Tuning a minibinder against an Enterococcus DUF3788 family protein

A tryptophan, the only one in the target sequence, lies in a loop at the very start of the chain. It belongs to a site that also takes in a strand of alternating hydrophobic and polar side chains and a stretch of helix bearing leucines, a tyrosine and lysines. The target is a DUF3788 family protein from Enterococcus, possibly a single domain of it, and the binder was a 94-residue miniprotein.

Target sequence: MWDGFFKVSFHFSEKMREELVTLSLSEGTKEKIKTLQANGNQRKHLSVIFDVDHLEQLADIYQLAEFKKQNG

Starting binder sequence: SEEIDIDGDDKALVKFAKNSSRAIKKIAKKIKKSKASPEEIIKFIKFIKLTIELFKFIVDDLNKKGKKELAKEIEKEMKELEKILEELEKLLKQ

Computed backbone of the complex, before any changes:
Amino acid sequence: MWDGFFKVSFHFSEKMREELVTLSLSEGTKEKIKTLQANGNQRKHLSVIFDVDHLEQLADIYQLAEFKKQNG
Amino acid sequence: SEEIDIDGDDKALVKFAKNSSRAIKKIAKKIKKSKASPEEIIKFIKFIKLTIELFKFIVDDLNKKGKKELAKEIEKEMKELEKILEELEKLLKQ
């Protein structure tokens, strides 16, 4: 895709990892979330980042956006 | 490249759509001005088509929730992206 294409990011509490992988996401995105290293010392978080260049990423982005809207 | 941080409400989704559309419009102006290669134009067309499909998902969701005014804001952006798509497809045929 373009070098100048956009990135989309989500920040979730690490506690949400197990619920995130139950969403109707592509297997690639589920694997990404399962293996993502949590950041922070006390309140660990997951930073899920997409370089948007494929259709299945957009569907996954929408699912994660809905989850973020519901769960903060 | 631009980064969009989605913070989880319907207005954030509309902001995401408007920001994505603005970025696409800026890139389209550069393409028209700088004689981008056919390969670059083809990749950009695919990206715009993917963006329009995402906007369709968001519009459907907003309409189901009765948030028609927010859905119309995104539909306006979709129409603008469709015009850009037509212009870029014409450039490939020249």

Every structure and outcome here reflects how a computer model saw the interface, and none was measured in a laboratory. Each variant was built from the best design so far, called the reference, and compared with it. Substitutions always refer to the binder. The first reference was the starting design, which the model could not place on the target with confidence.

A23->R, in the binder's first helix, was predicted to stabilize the complex. With alanine there had been no reliable binding geometry, whereas the variant settled into a pose in which R23 formed a salt bridge with target D3. Arginine is long enough to carry a positive charge from a helix out to an acidic loop residue, which may have helped to fix the binder's position. This variant became the reference.

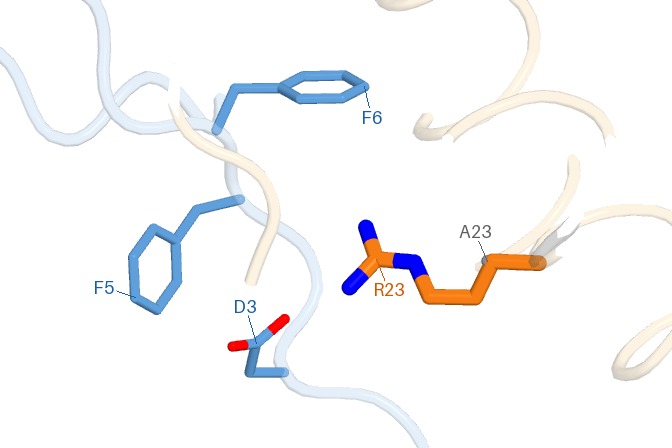
A23->R near target D3, F5 and F6, with the old binder laid onto the new pose, the old side chain in gray, the new one in orange and target residues in blue. These views use one predicted model apiece and draw its polar contacts as dashes; the description keeps to bonds found in a majority of the models.

K49->Y, in the second helix, scored about level with the reference. The lysine had only grazed target L55, and the tyrosine found no consistent partner. Elsewhere, binder I6 picked up target V8, and binder D7 traded its packing against target K68 for H11. An aromatic ring probably has little to offer at a position so peripheral, and K49 was kept.

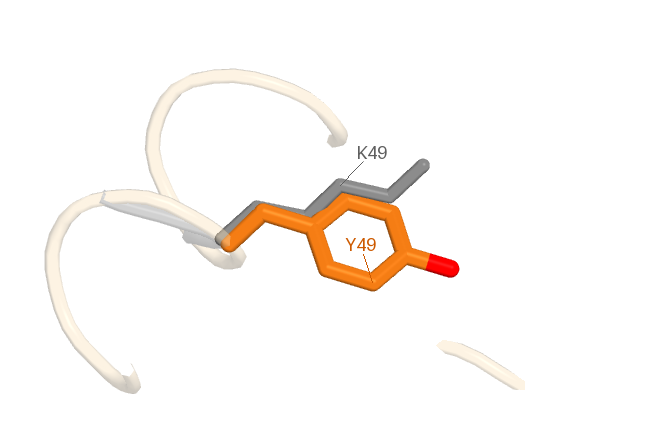
K49->Y, with no target residue near enough to be drawn.

With E2->M, predicted binding was essentially unchanged. Both residues lay against target F6 and made a main-chain hydrogen bond with target K7, an interaction that does not require a particular side chain. The salt bridge from binder R23 to target D3 disappeared without an evident cost, a hint that it was not indispensable to the pose. The substitution was not carried forward.

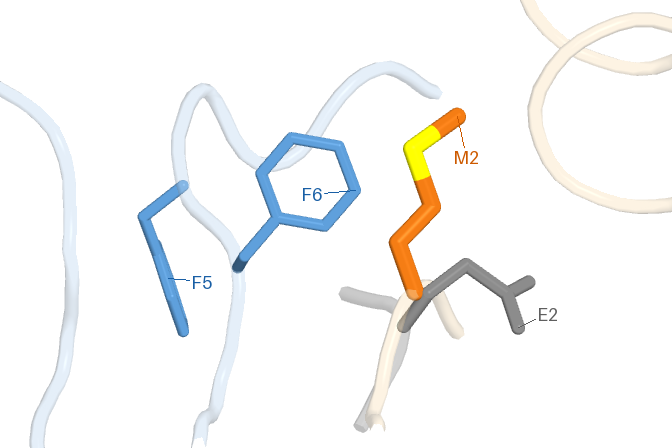
E2->M beside target F5 and F6.

I4->Q scored far below the reference. I4 sat in the binder's short strand, hydrogen bonding backbone to backbone with target K7 and S9 while its side chain rested on target V8. With glutamine, the model no longer found a dependable pose. Isoleucine is hydrophobic and branched at its beta carbon, which favors an extended strand, so a flexible polar replacement probably undermined both the packing and the strand pairing.

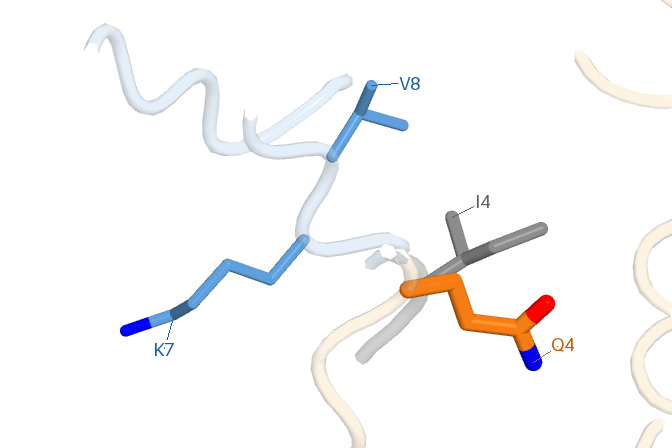
I4->Q alongside target K7 and V8.

Together, D7->E and F47->Y were predicted to destabilize the complex. In its binder loop, E7 preserved the aspartate's hydrogen bond to the backbone of target H11 and its salt bridge with target K68. In the second helix, Y47 covered target W2, G4, F5 and F6 just as phenylalanine had. New contacts even appeared, from binder E3, L50 and E53 to target S9, H54 and L58, respectively. The contacts therefore do not explain the decline, and neither substitution can be singled out. Both were discarded.

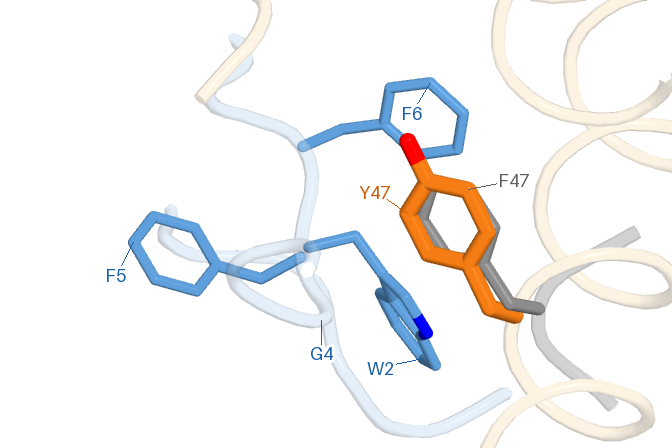
F47->Y among target W2, G4, F5 and F6.

Predicted binding became much weaker with L50->Y. From the second helix, the leucine had nestled against target V52, D53, L55 and L58, a largely hydrophobic patch where a strand leads through a loop into a helix. The tyrosine variant could not be placed reliably. A likely reading is that this patch suits a compact nonpolar side chain and has trouble accommodating a long, rigid ring tipped with a hydroxyl.

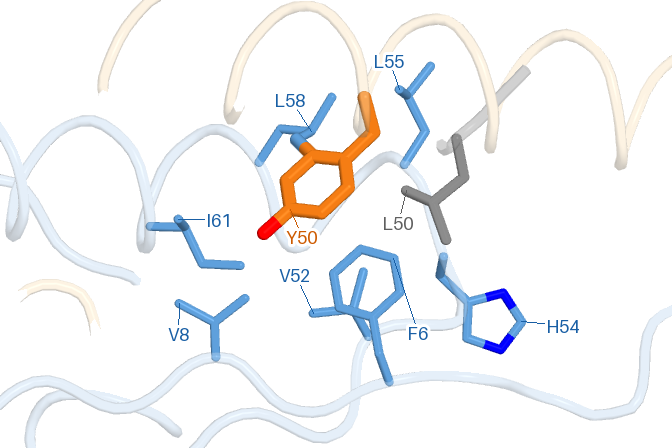
L50->Y with target F6, V8, V52, H54, L55, L58 and I61.

I4->E was predicted to destabilize the complex severely. The isoleucine's strand pairing with target K7 and S9 and its contact with V8 again gave way to an uncertain pose. A negative charge might look attractive near target K7, but neighboring side chains on a strand point in opposite directions, and this one faced V8. Glutamate and glutamine thus both suggested that the position needs a nonpolar residue.

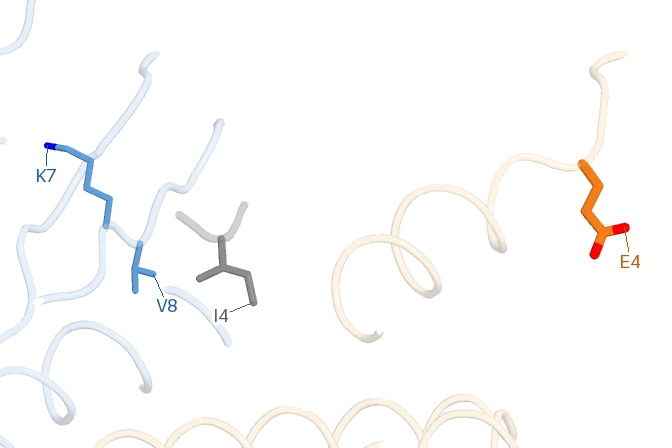
I4->E near target K7 and V8, with the variant laid onto the earlier design's pose.

K64->Y made no appreciable difference to predicted binding. The lysine, in the second helix, had been close to the like charge of target K69. Tyrosine removed that pairing but made no lasting contact of its own, while binder I6 gained packing on target V8 and binder I4 lost a hydrogen bond to target S9. Any repulsion was probably mild, since flexible surface lysines can turn away from each other. The reference stayed as it was.

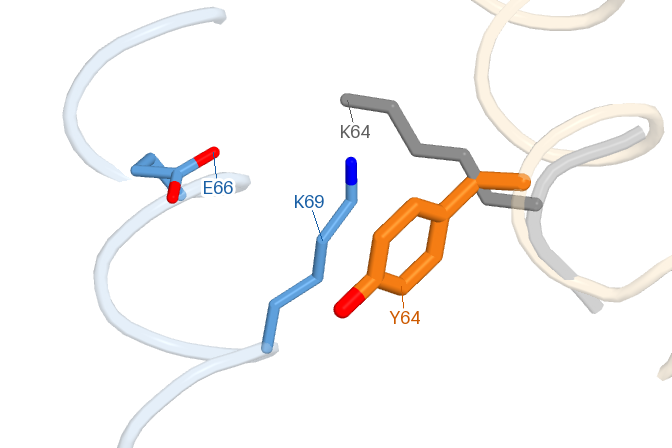
K64->Y in the vicinity of target E66 and K69.

L50->N fell far below the reference. The leucine's packing on target V52, D53, L55 and L58 was replaced by no trustworthy arrangement at all. Asparagine is fairly close to leucine in size, so excess bulk could not account for both this result and that of tyrosine. The patch appeared to need hydrophobic character, plausibly because an amide buried there gives up hydrogen bonds to water with little in return.

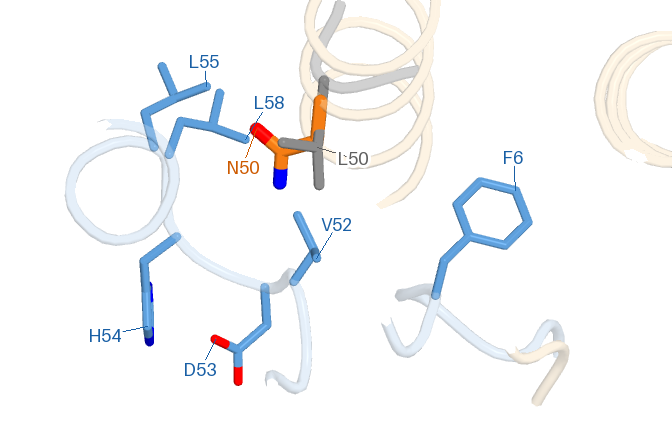
L50->N with target F6, V52, D53, H54, L55 and L58.

For F57->R, the prediction was weaker binding. Further along the second helix, the phenylalanine had lain against target Y62 and A65, and with arginine the pose became uncertain. An aromatic ring suits the flat surface offered by a tyrosine and the small alanine beside it. Arginine probably covered it less well, and would also have brought positive charge toward a target helix that already carries lysines. F57 was retained.

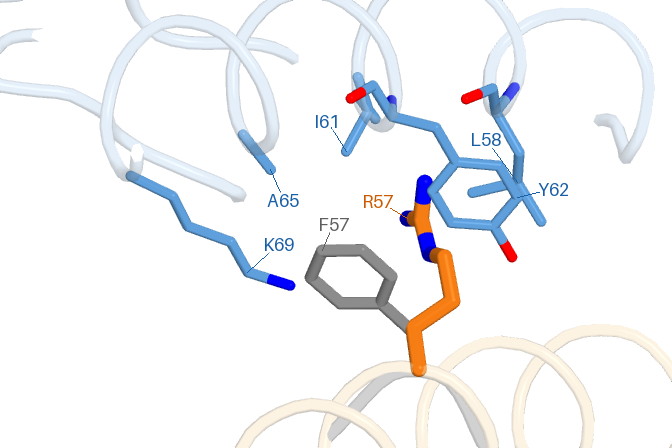
F57->R near target L58, I61, Y62, A65 and K69, with the variant laid onto the earlier design's pose.

L54->F scored far above the reference. Although it lay in the second helix between L50 and F57, the leucine had made no consistent contact with the target. Phenylalanine reached target F6 and V8. Around it, binder I6 gained packing on target V8, binder L50 on target H54, and binder D7 on target H11 in place of K68. The larger ring seems to have filled space that leucine left empty, linking the helix to the hydrophobic face of the target strand. The new reference carried R23 and F54.

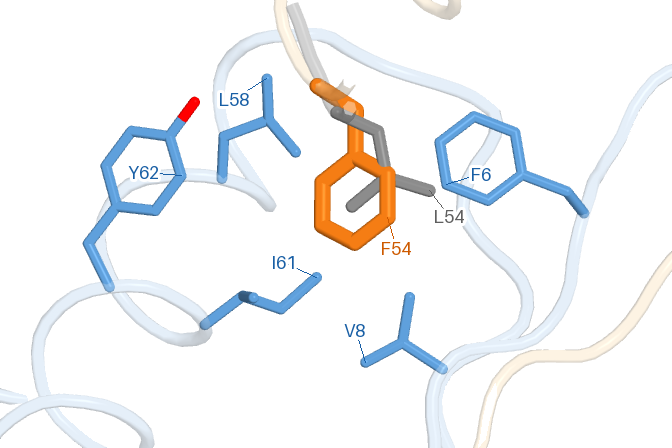
L54->F with target F6, V8, L58, I61 and Y62.

L50->N, now made in the presence of F54, was predicted to destabilize the complex sharply. In this reference the leucine touched target F6, V52, D53, H54, L55 and L58. The variant adopted a shifted pose in which asparagine merely brushed target A59 and Y62. Binder S1 lost its hydrogen bonding to target D3, and binder I4 slipped off target V8. New contacts from binder D7, D10 and F16 to target K68, K69 and V8, respectively, did not compensate. Even with F54 nearby, L50 appeared necessary to hold the binder in register.

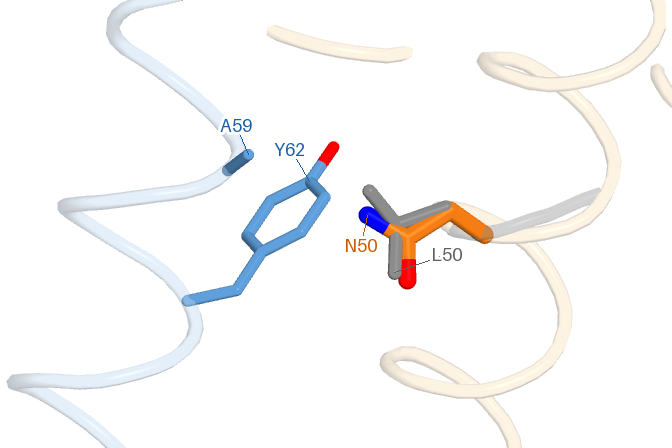
L50->N near target A59 and Y62, with the old binder laid onto the new pose.

I4->V left predicted binding about where it was. Valine maintained the backbone pairing with target K7 and S9 and the packing on target V8. Like isoleucine, and unlike glutamine or glutamate, it is nonpolar and beta-branched, which supports the idea that these properties matter more here than exact size. With nothing gained, I4 remained.

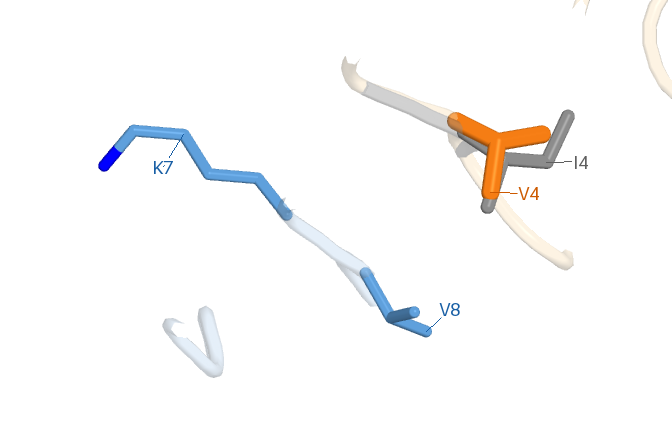
I4->V alongside target K7 and V8.

D5->N scored neither clearly above nor below the reference. From the binder strand, aspartate and asparagine both hydrogen bonded to target H11. The two have nearly the same shape and each can accept a hydrogen bond, so the negative charge seemed dispensable. This variant was not adopted.

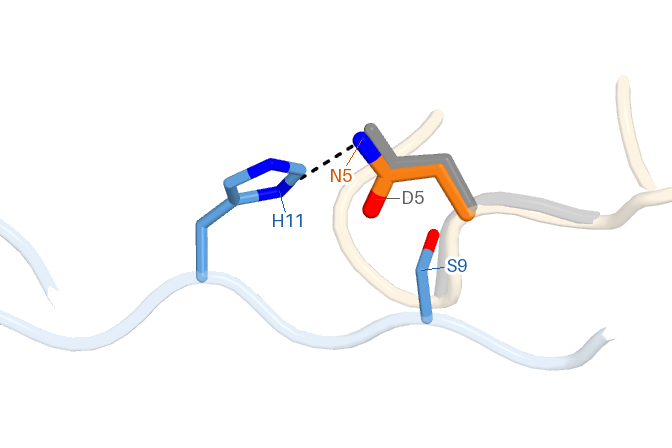
D5->N next to target S9 and H11.

Combining D5->N with I6->M gave stronger predicted binding. N5 now only skimmed target S9 and H11, giving up the aspartate's hydrogen bond. M6, in the loop just after the binder strand, kept the isoleucine's packing on target V8 and F10 and its backbone bond with target S9, and binder D7 regained packing on target K68. Since D5->N alone had been neutral on the same reference, methionine was the likelier source of the gain, though it was never tested without N5. Its flexible chain may fit the same hydrophobic partners more comfortably, but the contacts do not establish that. Both substitutions entered the reference.

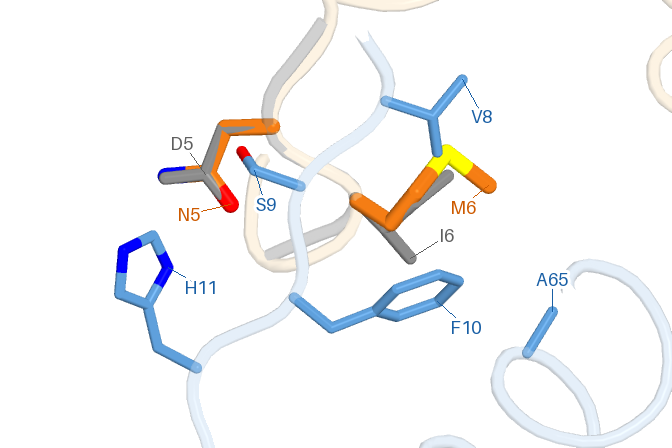
I6->M and D5->N with target V8, S9, F10, H11 and A65.

The pair F47->L and D61->K, both in the second helix, scored far below the reference. F47 had covered target W2, G4, F5 and F6, whereas leucine touched only target L55. D61 had formed a salt bridge with target K69, whereas lysine had no stable partner. Binder S1 and I27 also lost their hold on target D3 and M1, respectively. Losing the aromatic contact and reversing a complementary charge were both plausible causes, and their shares could not be separated. Neither was kept.

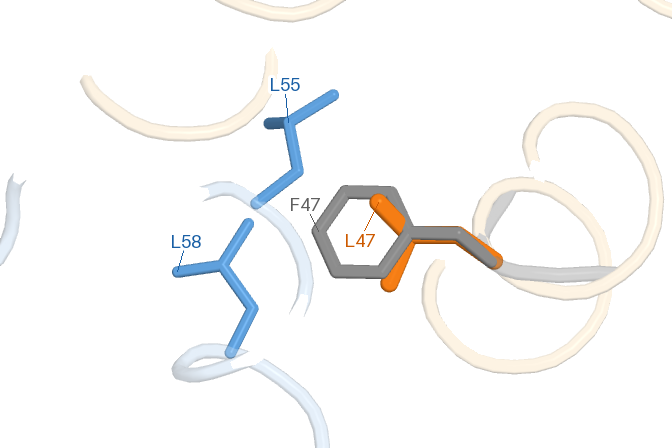
F47->L near target L55 and L58, with the old binder laid onto the new pose.

The best design overall carried D5->N, I6->M, A23->R and L54->F. It scored far above the starting design, and its interface was modelled with confidence.

Final binder sequence: SEEINMDGDDKALVKFAKNSSRRIKKIAKKIKKSKASPEEIIKFIKFIKLTIEFFKFIVDDLNKKGKKELAKEIEKEMKELEKILEELEKLLKQ

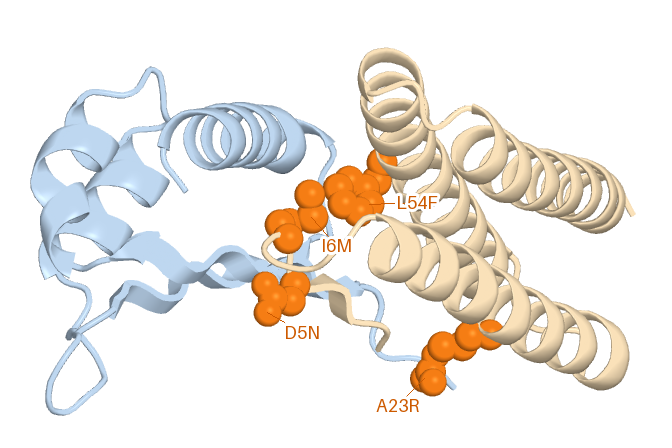
The whole final complex, with the target in pale blue, the binder in pale orange and the side chains that differ from the start as orange spheres.

For this target, the predictions favor a binder that pairs with the exposed strand and lays a hydrophobic helix face beside it. Binder positions 2, 4 and 6 supply backbone hydrogen bonds to target K7 and S9. Position 4 does best with a nonpolar, beta-branched residue such as isoleucine or valine against target V8, and position 6 favors methionine against target V8 and F10, at least alongside N5. On the helix, the preferences are leucine at 50 for the patch around target V52, L55 and L58, phenylalanine at 54 to reach target F6 and V8, and phenylalanine at 57 over target Y62 and A65. Target W2 is enclosed by binder I27, K43, F44 and F47, while binder D7 and D61 complement target K68 and K69. F47, D7 and D61 were changed only in pairs and the other residues around the tryptophan not at all, so keeping them is prudent, though their individual worth is unknown. Arginine at 23 helped to establish a pose, but its salt bridge was absent from the final model.

The predictions argue against polar or charged side chains at binder positions 4, 50 and 57, and against tyrosine at 50. They offer little reason to add hydrophobic bulk at peripheral positions such as 2, 49 and 64. Extra size was most clearly favored where it could reach an underused hydrophobic surface within the interface.